# Minibinder variants against a HigA family antidote protein

The target is an addiction module antidote protein of the HigA family from Microbacteriaceae, and the binder is a helical minibinder of 74 residues.

Target sequence: MTSGASASSGQKQEPRMSNSSTITSRGNRRKKAMDTAHVPIHPGEILAEEFLGPLGITKYRLAKTIDVPATRIGEIIRGTRNVSPDTALRLSKALGTSERFWMNLQSHYDLEVQRELLQAELERIKPLVAKIDGRLSE

Starting binder sequence: MSLEEEAALYARIAFRMGERLEEEGYEDLGELREEHPAAEEAYRAIQEEIDSGLASPERVDELVEEFFEFVASQ

Backbone model:
């Protein structure tokens, strides 16, 4: 009882069916362009679904490995915290990606979010690159 | 290649590396690099190929096997 009871959670993680988001992950990536074309993908979703889940790495183990608070990893995964350059470098070392990979994901996400928020304002900006009107020469 | 495709390739490398590390008796990539310092540069070459945008899932599998062949040959 003692050995199995307390440590048997090796990892049976919870049933994948309890939250349909976990089950759809295998198809989510490929269907992303069809179902969520206008929803930007936060780097934390990539971290959780492409790396931690498939590799069997918990948020806690990742946080200890890269020496950051586990709450930071949780916030990144939930999409409420951006990946900073500091964290990006740490993730690249732990997960074997290039150093620029996480910053590229973050930058892309930030631009997509801001483009949607600023759409009307951006359309009002008059381009400075424009034809030169010959009548302005005096 | 899209950032999502690049992420999938890096995730595939991590998974295949983990399988091969277990087969070869290493706890992790750090242990392997300590025993075989040239592996660090060899791993970087894999990252460069992914970053070039020309890799495929099949090429990733080849790169991982070539990596371990290189390590074994030293």
């Amino acid at each position: 009882m003692t050995s199995g009871a307390s440590a048997s959670s090796g990892q049976k993680q919870e049933p994948r069916m309890s939250n349909s988001s976990t089950i759809t992950s295998r198809g989510n990536r490929r269907k992303k362009a069809m179902d969520t074309a206008h929803v930007p993908i936060h780097p934390g979703e990539i971290l959780a679904e492409e790396f931690l889940g498939p590799l069997g790495i918990t948020k806690y183990r990742l946080a200890k490995t890269i020496d950051v608070p586990a709450t930071r990893i949780g916030e990144i995964i939930r999409g409420t915290r951006n990946v900073s350059p500091d964290t990006a470098l740490r993730l690249s070392k732990a997960l074997g990606t290039s150093e620029r990979f996480w910053m590229n994901l973050q930058s892309h996400y930030d631009l997509e979010v801001q483009r949607e928020l600023l759409q009307a304002e951006l359309e009002r900006i008059k381009p400075l690159v424009a034809k030169i009107d010959g009548r302005l020469s005096e | 290649m899209s950032l999502e495709e690049e992420a999938a390739l890096y995730a595939r490398i991590a998974f295949r590396m983990g399988e091969r590390l277990e087969e070869e008796g290493y706890e992790d990539l750090g242990e392997l690099r300590e025993e075989h310092p040239a592996a660090e540069e060899a791993y970087r070459a894999i990252q460069e190929e992914i970053d070039s945008g020309l890799a495929s899932p099949e090429r990733v599998d080849e790169l991982v096997e070539e990596f371990f062949e290189f390590v074994a040959s030293q």

The site draws on two stretches of the target. One includes the loop residue Ile41 and a helical surface where acidic Glu45, Glu49 and Glu50 lie among nonpolar Ile46, Phe51 and Leu55. The other runs from Lys93 and Leu95 through a loop of Gly96, Thr97 and Ser98 into a helix bearing Phe101, Asn104, Leu105 and His108.

All structures and outcomes here are computed from models of the interface rather than measured. Each round makes replacements in the reference, the best design so far, and is compared with it. The first reference is the starting binder, which has no reliably predicted position on the target.

## Binder helix 3 and Tyr10

Round 1 makes D51V in binder helix 3, where the partners of Asp51 cannot be assigned. The variant ranks worse. Its placement is also uncertain, so contacts do not explain the cost of exchanging a carboxylate for a nonpolar branch.

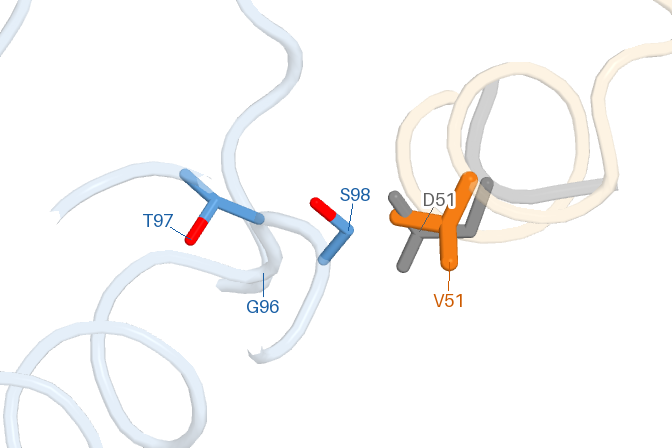
D51V is shown near target Gly96, Thr97 and Ser98, with the old binder laid onto the new pose, the old side chain gray, the new one orange and target residues blue. Only one of the repeated predictions is pictured each time, with dashes for its possible hydrogen bonds; a bond that most other predictions lack is treated as absent in the text.

Round 2 combines Y10Q in helix 1 with Q47V in helix 3, again without known contacts for the old residues. Predicted affinity is lower. No dependable pose emerges, and the two effects cannot be separated.

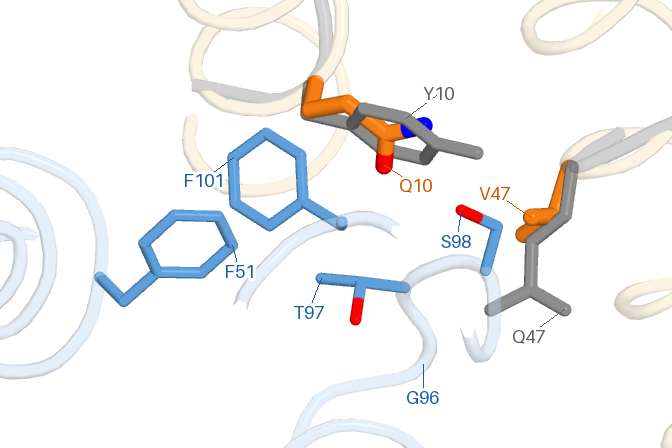
An overlay shows Y10Q and Q47V with target Phe51, Gly96, Thr97, Ser98 and Phe101.

Round 3 tests Q47A alone, removing an amide whose partners are unresolved. It comes out behind in the prediction, and the starting binder remains the reference. The model is too uncertain to supply a structural reason.

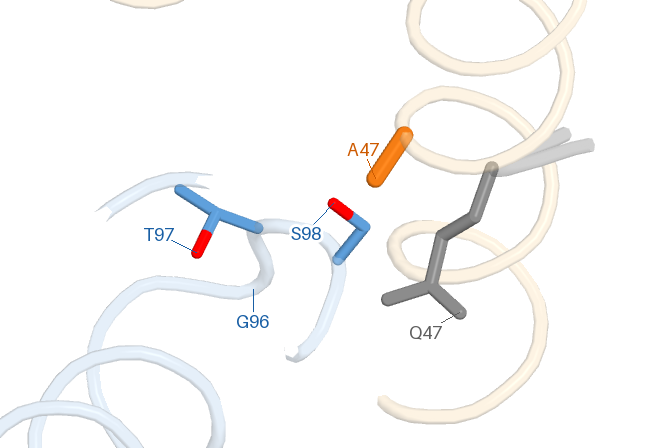
Q47A appears beside target Gly96, Thr97 and Ser98.

## The acidic helix and the Gly96 loop

Round 4 introduces A8R in helix 1, at an alanine with no assignable contacts. The variant ranks better and becomes the reference. The binder now has a well-defined pose, with its Arg8 lying against target Glu50 and forming a salt bridge to it. A long, positive side chain probably provides an anchor that a methyl group cannot.

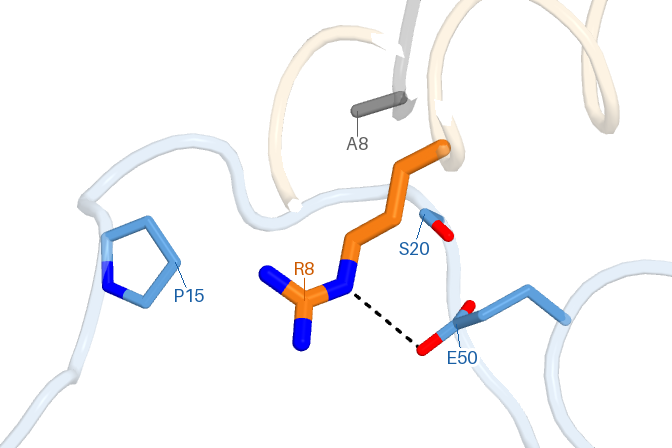
A8R is drawn with target Pro15, Ser20 and Glu50.

Round 5 makes Q47R. In the new reference, binder Gln47 hydrogen bonds to the backbone of target Gly96 and Thr97. The replacement is predicted to weaken binding greatly. The pose becomes uncertain again, suggesting that the larger, charged guanidinium cannot stand in for a neutral amide against this loop.

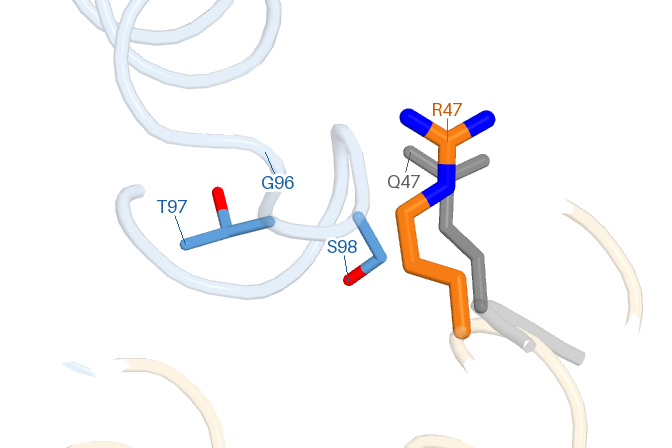
Q47R is shown at target Gly96, Thr97 and Ser98.

Round 6 reverses a charge in helix 1 with E4R, where Glu4 rests against target Ile41. Predicted affinity is much higher, and the replacement is carried forward. Arg4 forms salt bridges with target Glu45, Glu49 and Glu50 and packs against Ile46 and Glu50, plausibly turning repulsion from the acidic patch into attraction. As the pose shifts, binder Gln47 meets target Ser98 and binder Glu48 pairs with target Arg100, while binder Ala14 leaves target Leu55.

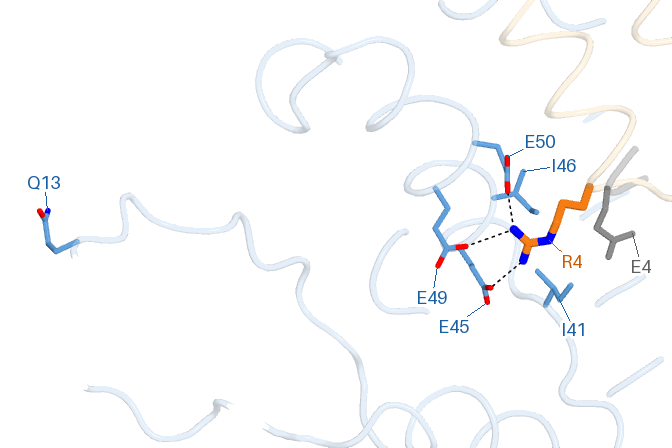
E4R is shown with target residues including Ile41, Glu45, Ile46, Glu49 and Glu50.

Round 7 pairs L3F with R4I. Binder Leu3 lies against target Asn104, Leu105 and His108, and binder Arg4 engages the glutamates. The variant ranks far worse. In a different pose, Phe3 keeps the same partners, whereas Ile4 contacts target Ile41 and makes no salt bridges. Lost charge pairing is a likely cause, although neither replacement is isolated.

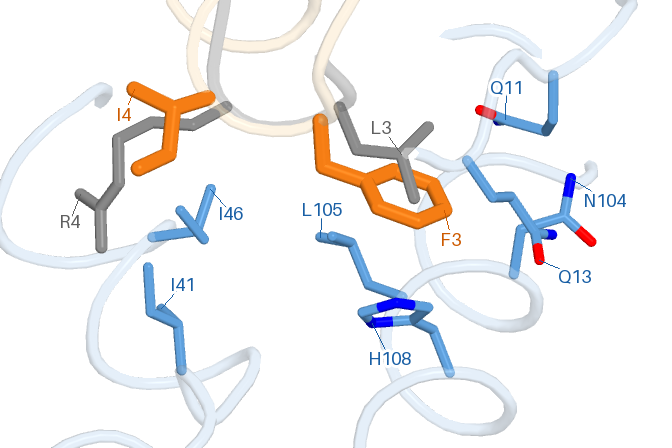
An overlay shows L3F and R4I with target residues including Ile41, Ile46, Asn104, Leu105 and His108.

Round 8 applies R8Y to the arginine paired with target Glu50. This design ranks lower. Tyr8 only grazes Glu50, the pose shifts, and binder Glu48 loses its salt bridge to target Arg100. A neutral ring apparently cannot substitute for the positive charge.

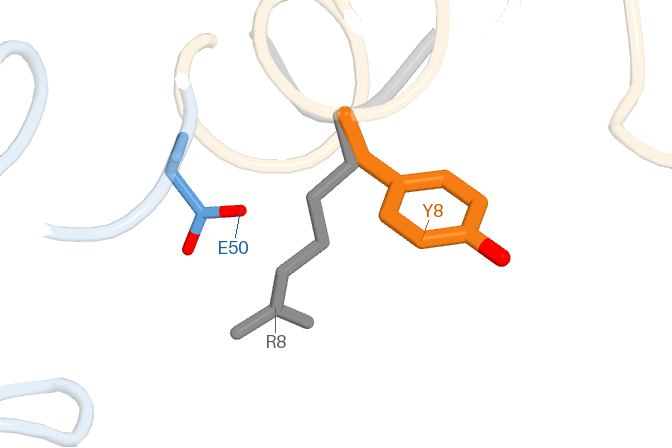
R8Y appears next to target Glu50.

## Around target Phe51, Gly96 and Phe101

Round 9 makes I13L in helix 1, where Ile13 has no consistent target contact. It comes out ahead in the prediction and joins A8R and E4R in the reference. Leu13 just brushes target Gly96, but the pose shifts and binder Glu6 now rests on target Phe101. Leucine suits helices better than β-branched isoleucine and may help seat this one, since its own faint contact explains little.

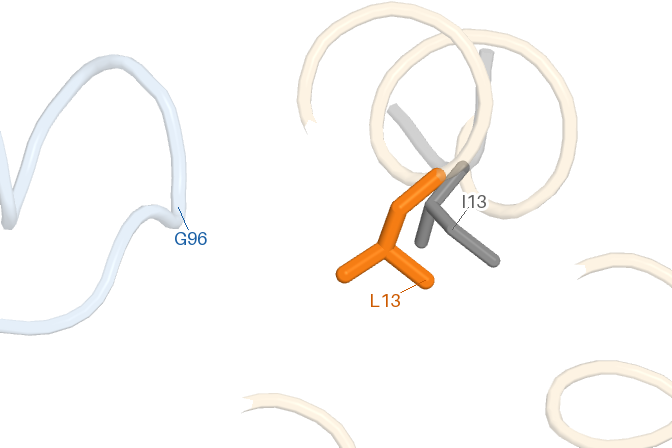
I13L is drawn with target Gly96.

Round 10 tests Y10L. Binder Tyr10 sits against target Phe51, Gly96, Thr97 and Phe101 and hydrogen bonds to the backbone and side chain of Ser98. Predicted affinity is far lower, and the variant cannot be placed reliably. Leucine is nonpolar but lacks both the flat ring and the hydroxyl, which probably let tyrosine span the aromatic patch and the polar loop.

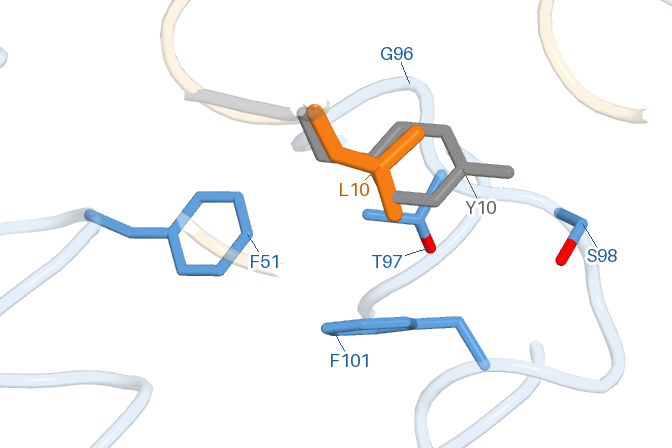
Y10L, laid onto the earlier pose, is shown with target Phe51, Gly96, Thr97, Ser98 and Phe101.

Round 11 combines A7L and R8E in helix 1. Ala7 fits against target Glu50, Phe51 and Phe101, and binder Arg8 bridges to Glu50. The pair ranks far lower and leaves the pose unresolved. Leucine may crowd a tight space and glutamate may repel Glu50, but their shares of the loss are unknown.

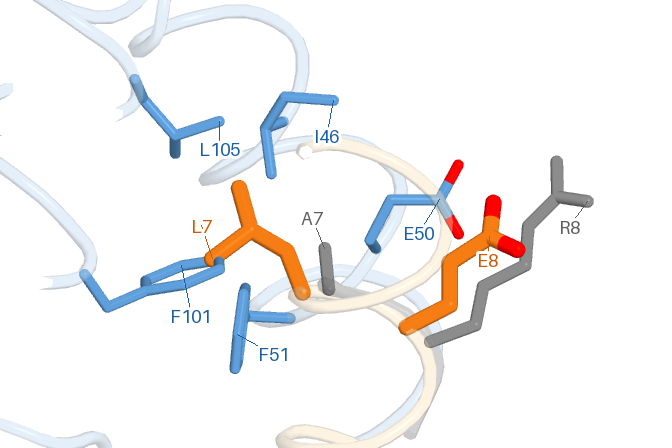
A7L and R8E, laid onto the earlier pose, appear with target Ile46, Glu50, Phe51, Phe101 and Leu105.

Round 12 makes Y43A in helix 3, where Tyr43 lies on target Gly96 and hydrogen bonds to its backbone. The variant falls far behind in the prediction. Ala43 keeps no stable contact, presumably because it is too short to reach the loop and has no hydroxyl to offer it.

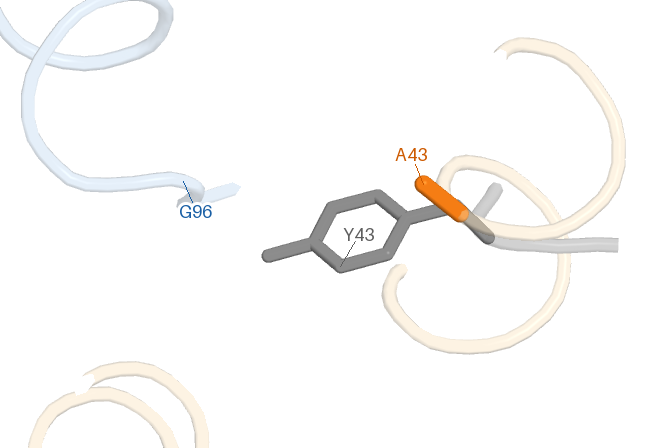
Y43A is shown opposite target Gly96.

Round 13 tries Y10H at the tyrosine spanning target Phe51, Phe101 and the Gly96 loop. It ranks much worse. His10 retains only the Phe101 contact. In the shifted pose, binder Arg4 gains packing against target Glu45, but binder Glu6, Ala7 and Gln47 lose packing against target Phe101, Phe51 and Thr97, respectively. Together with the leucine result, this suggests that neither a smaller ring nor nonpolar bulk matches tyrosine's reach and hydrogen bonding.

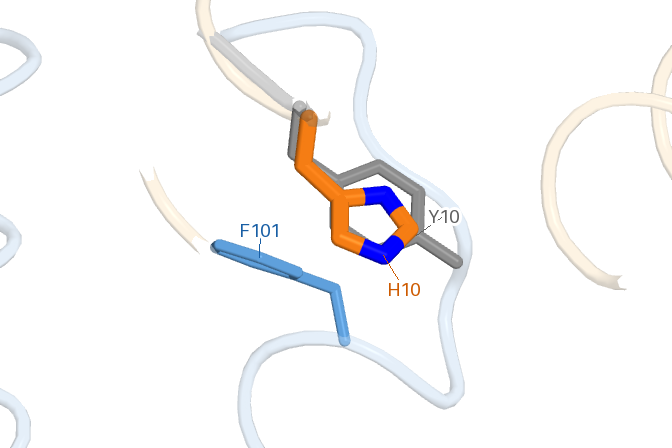
An overlay shows Y10H with target Phe101.

Round 14 makes Q47F. Binder Gln47 hydrogen bonds to the backbone of target Gly96 and Thr97 and lies against Thr97 and Ser98. The replacement is predicted to weaken binding sharply. Phe47 covers the same loop without hydrogen bonding to it. The pose moves, bringing binder Ala14 onto target Leu55 but detaching binder Tyr43 from target Gly96. The loop's backbone seems to need a polar partner more than added bulk.

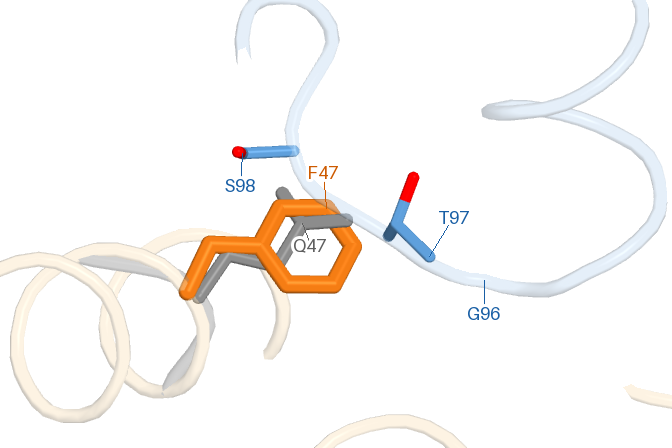
An overlay shows Q47F with target Gly96, Thr97 and Ser98.

## The charged surfaces and the flanks of the site

Round 15 combines R4F and Q47R, replacing the arginine at the target's glutamates and the glutamine at its loop. Predicted affinity is much lower. Phe4 meets target Ile41, Ile46 and His108 without salt bridges, and Arg47 touches target Thr97 without the backbone hydrogen bonds. The binder shifts so that its Leu3, Ala11 and Ala14 gain contact with target Asn104, Glu50 and Leu55, respectively, while its Ala7 leaves Glu50 and Phe51. New packing apparently fails to offset the lost polar interactions, though the effect of R4F alone is unknown.

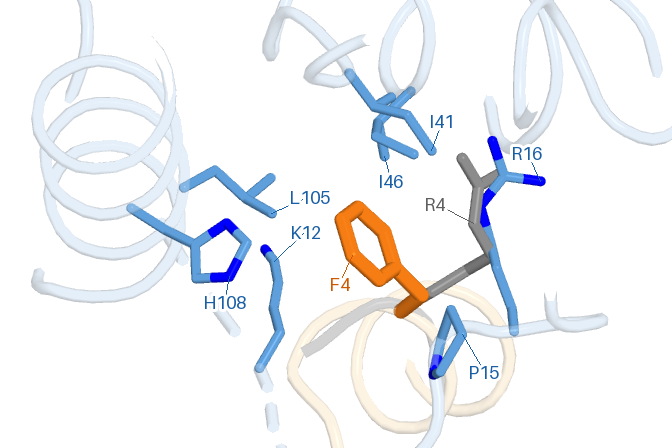
An overlay shows R4F with target residues including Ile41, Ile46, Leu105 and His108.

Round 16 makes R33E in helix 2, where Arg33 only skims target Lys93. The ranking is essentially unchanged, and the reference stays. Although glutamate could in principle pair with lysine, Glu33 forms no lasting contact, so the position is probably too peripheral for its charge to matter.

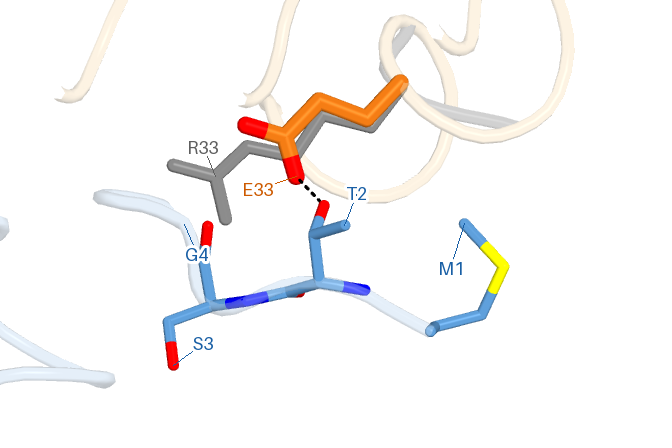
An overlay shows R33E with target Met1, Thr2, Ser3 and Gly4.

Round 17 pairs E6I and F15K in helix 1, where Glu6 rests on target Phe101 and Phe15 on target Leu55. The variant ranks higher, and both replacements are kept. Ile6 stays against Phe101, while Lys15 scarcely reaches Leu55. Binder Ala14 picks up Leu55, and binder Ala11 loses target Phe51. Isoleucine plausibly suits an aromatic neighbor better than glutamate does, and lysine tolerates solvent well, but neither can be credited separately.

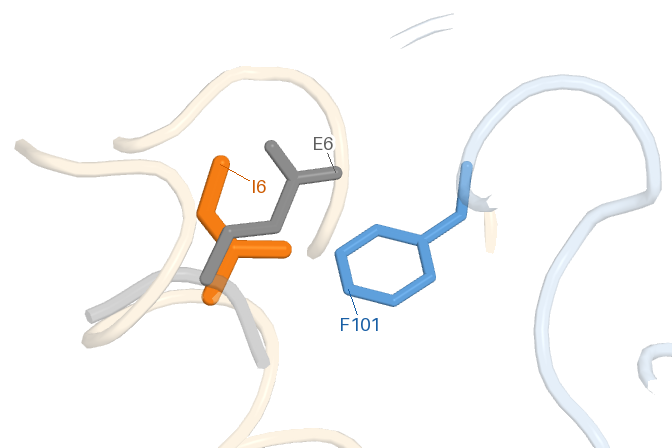
E6I is shown against target Phe101.

## The interface as a whole

The best design is that of round 17, carrying E4R, E6I, A8R, I13L and F15K. It ranks far better than the starting binder, and its interface is predicted with confidence.

Final binder sequence: MSLREIARLYARLAKRMGERLEEEGYEDLGELREEHPAAEEAYRAIQEEIDSGLASPERVDELVEEFFEFVASQ

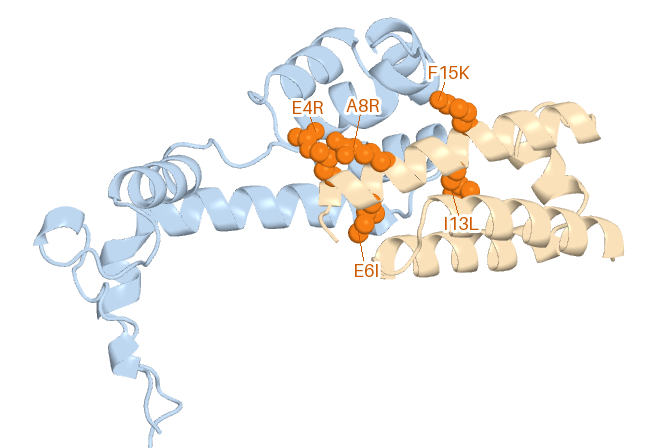
The final complex is shown with the target pale blue, the binder pale orange and side chains that differ from the start as orange spheres.

The predictions favor a binder that meets the target's acidic helix with positive charge. Arginine at binder position 4 engages target Glu45, Glu49 and Glu50, and arginine at position 8 reinforces the pairing with Glu50. Beside them, the best design offers a nonpolar face of Leu3, Ile6, Ala7 and Ala14 to target Leu105, Phe101, Phe51 and Leu55, although none of these binder positions is tested alone. Leucine is preferred to isoleucine at position 13.

At the target's Gly96 to Ser98 loop, the predictions favor neutral side chains that both pack and hydrogen bond. These are binder Tyr10, which also reaches the target's phenylalanines, Tyr43 and Gln47. Binder Asp51 adds a hydrogen bond to target Ser98 in the final model, whereas the charge at position 33 appears to matter little. The changes to avoid are removing either interface arginine at positions 4 and 8, shrinking either tyrosine, exchanging Gln47 for a nonpolar or positive residue and, less certainly, enlarging Ala7 or making position 51 nonpolar.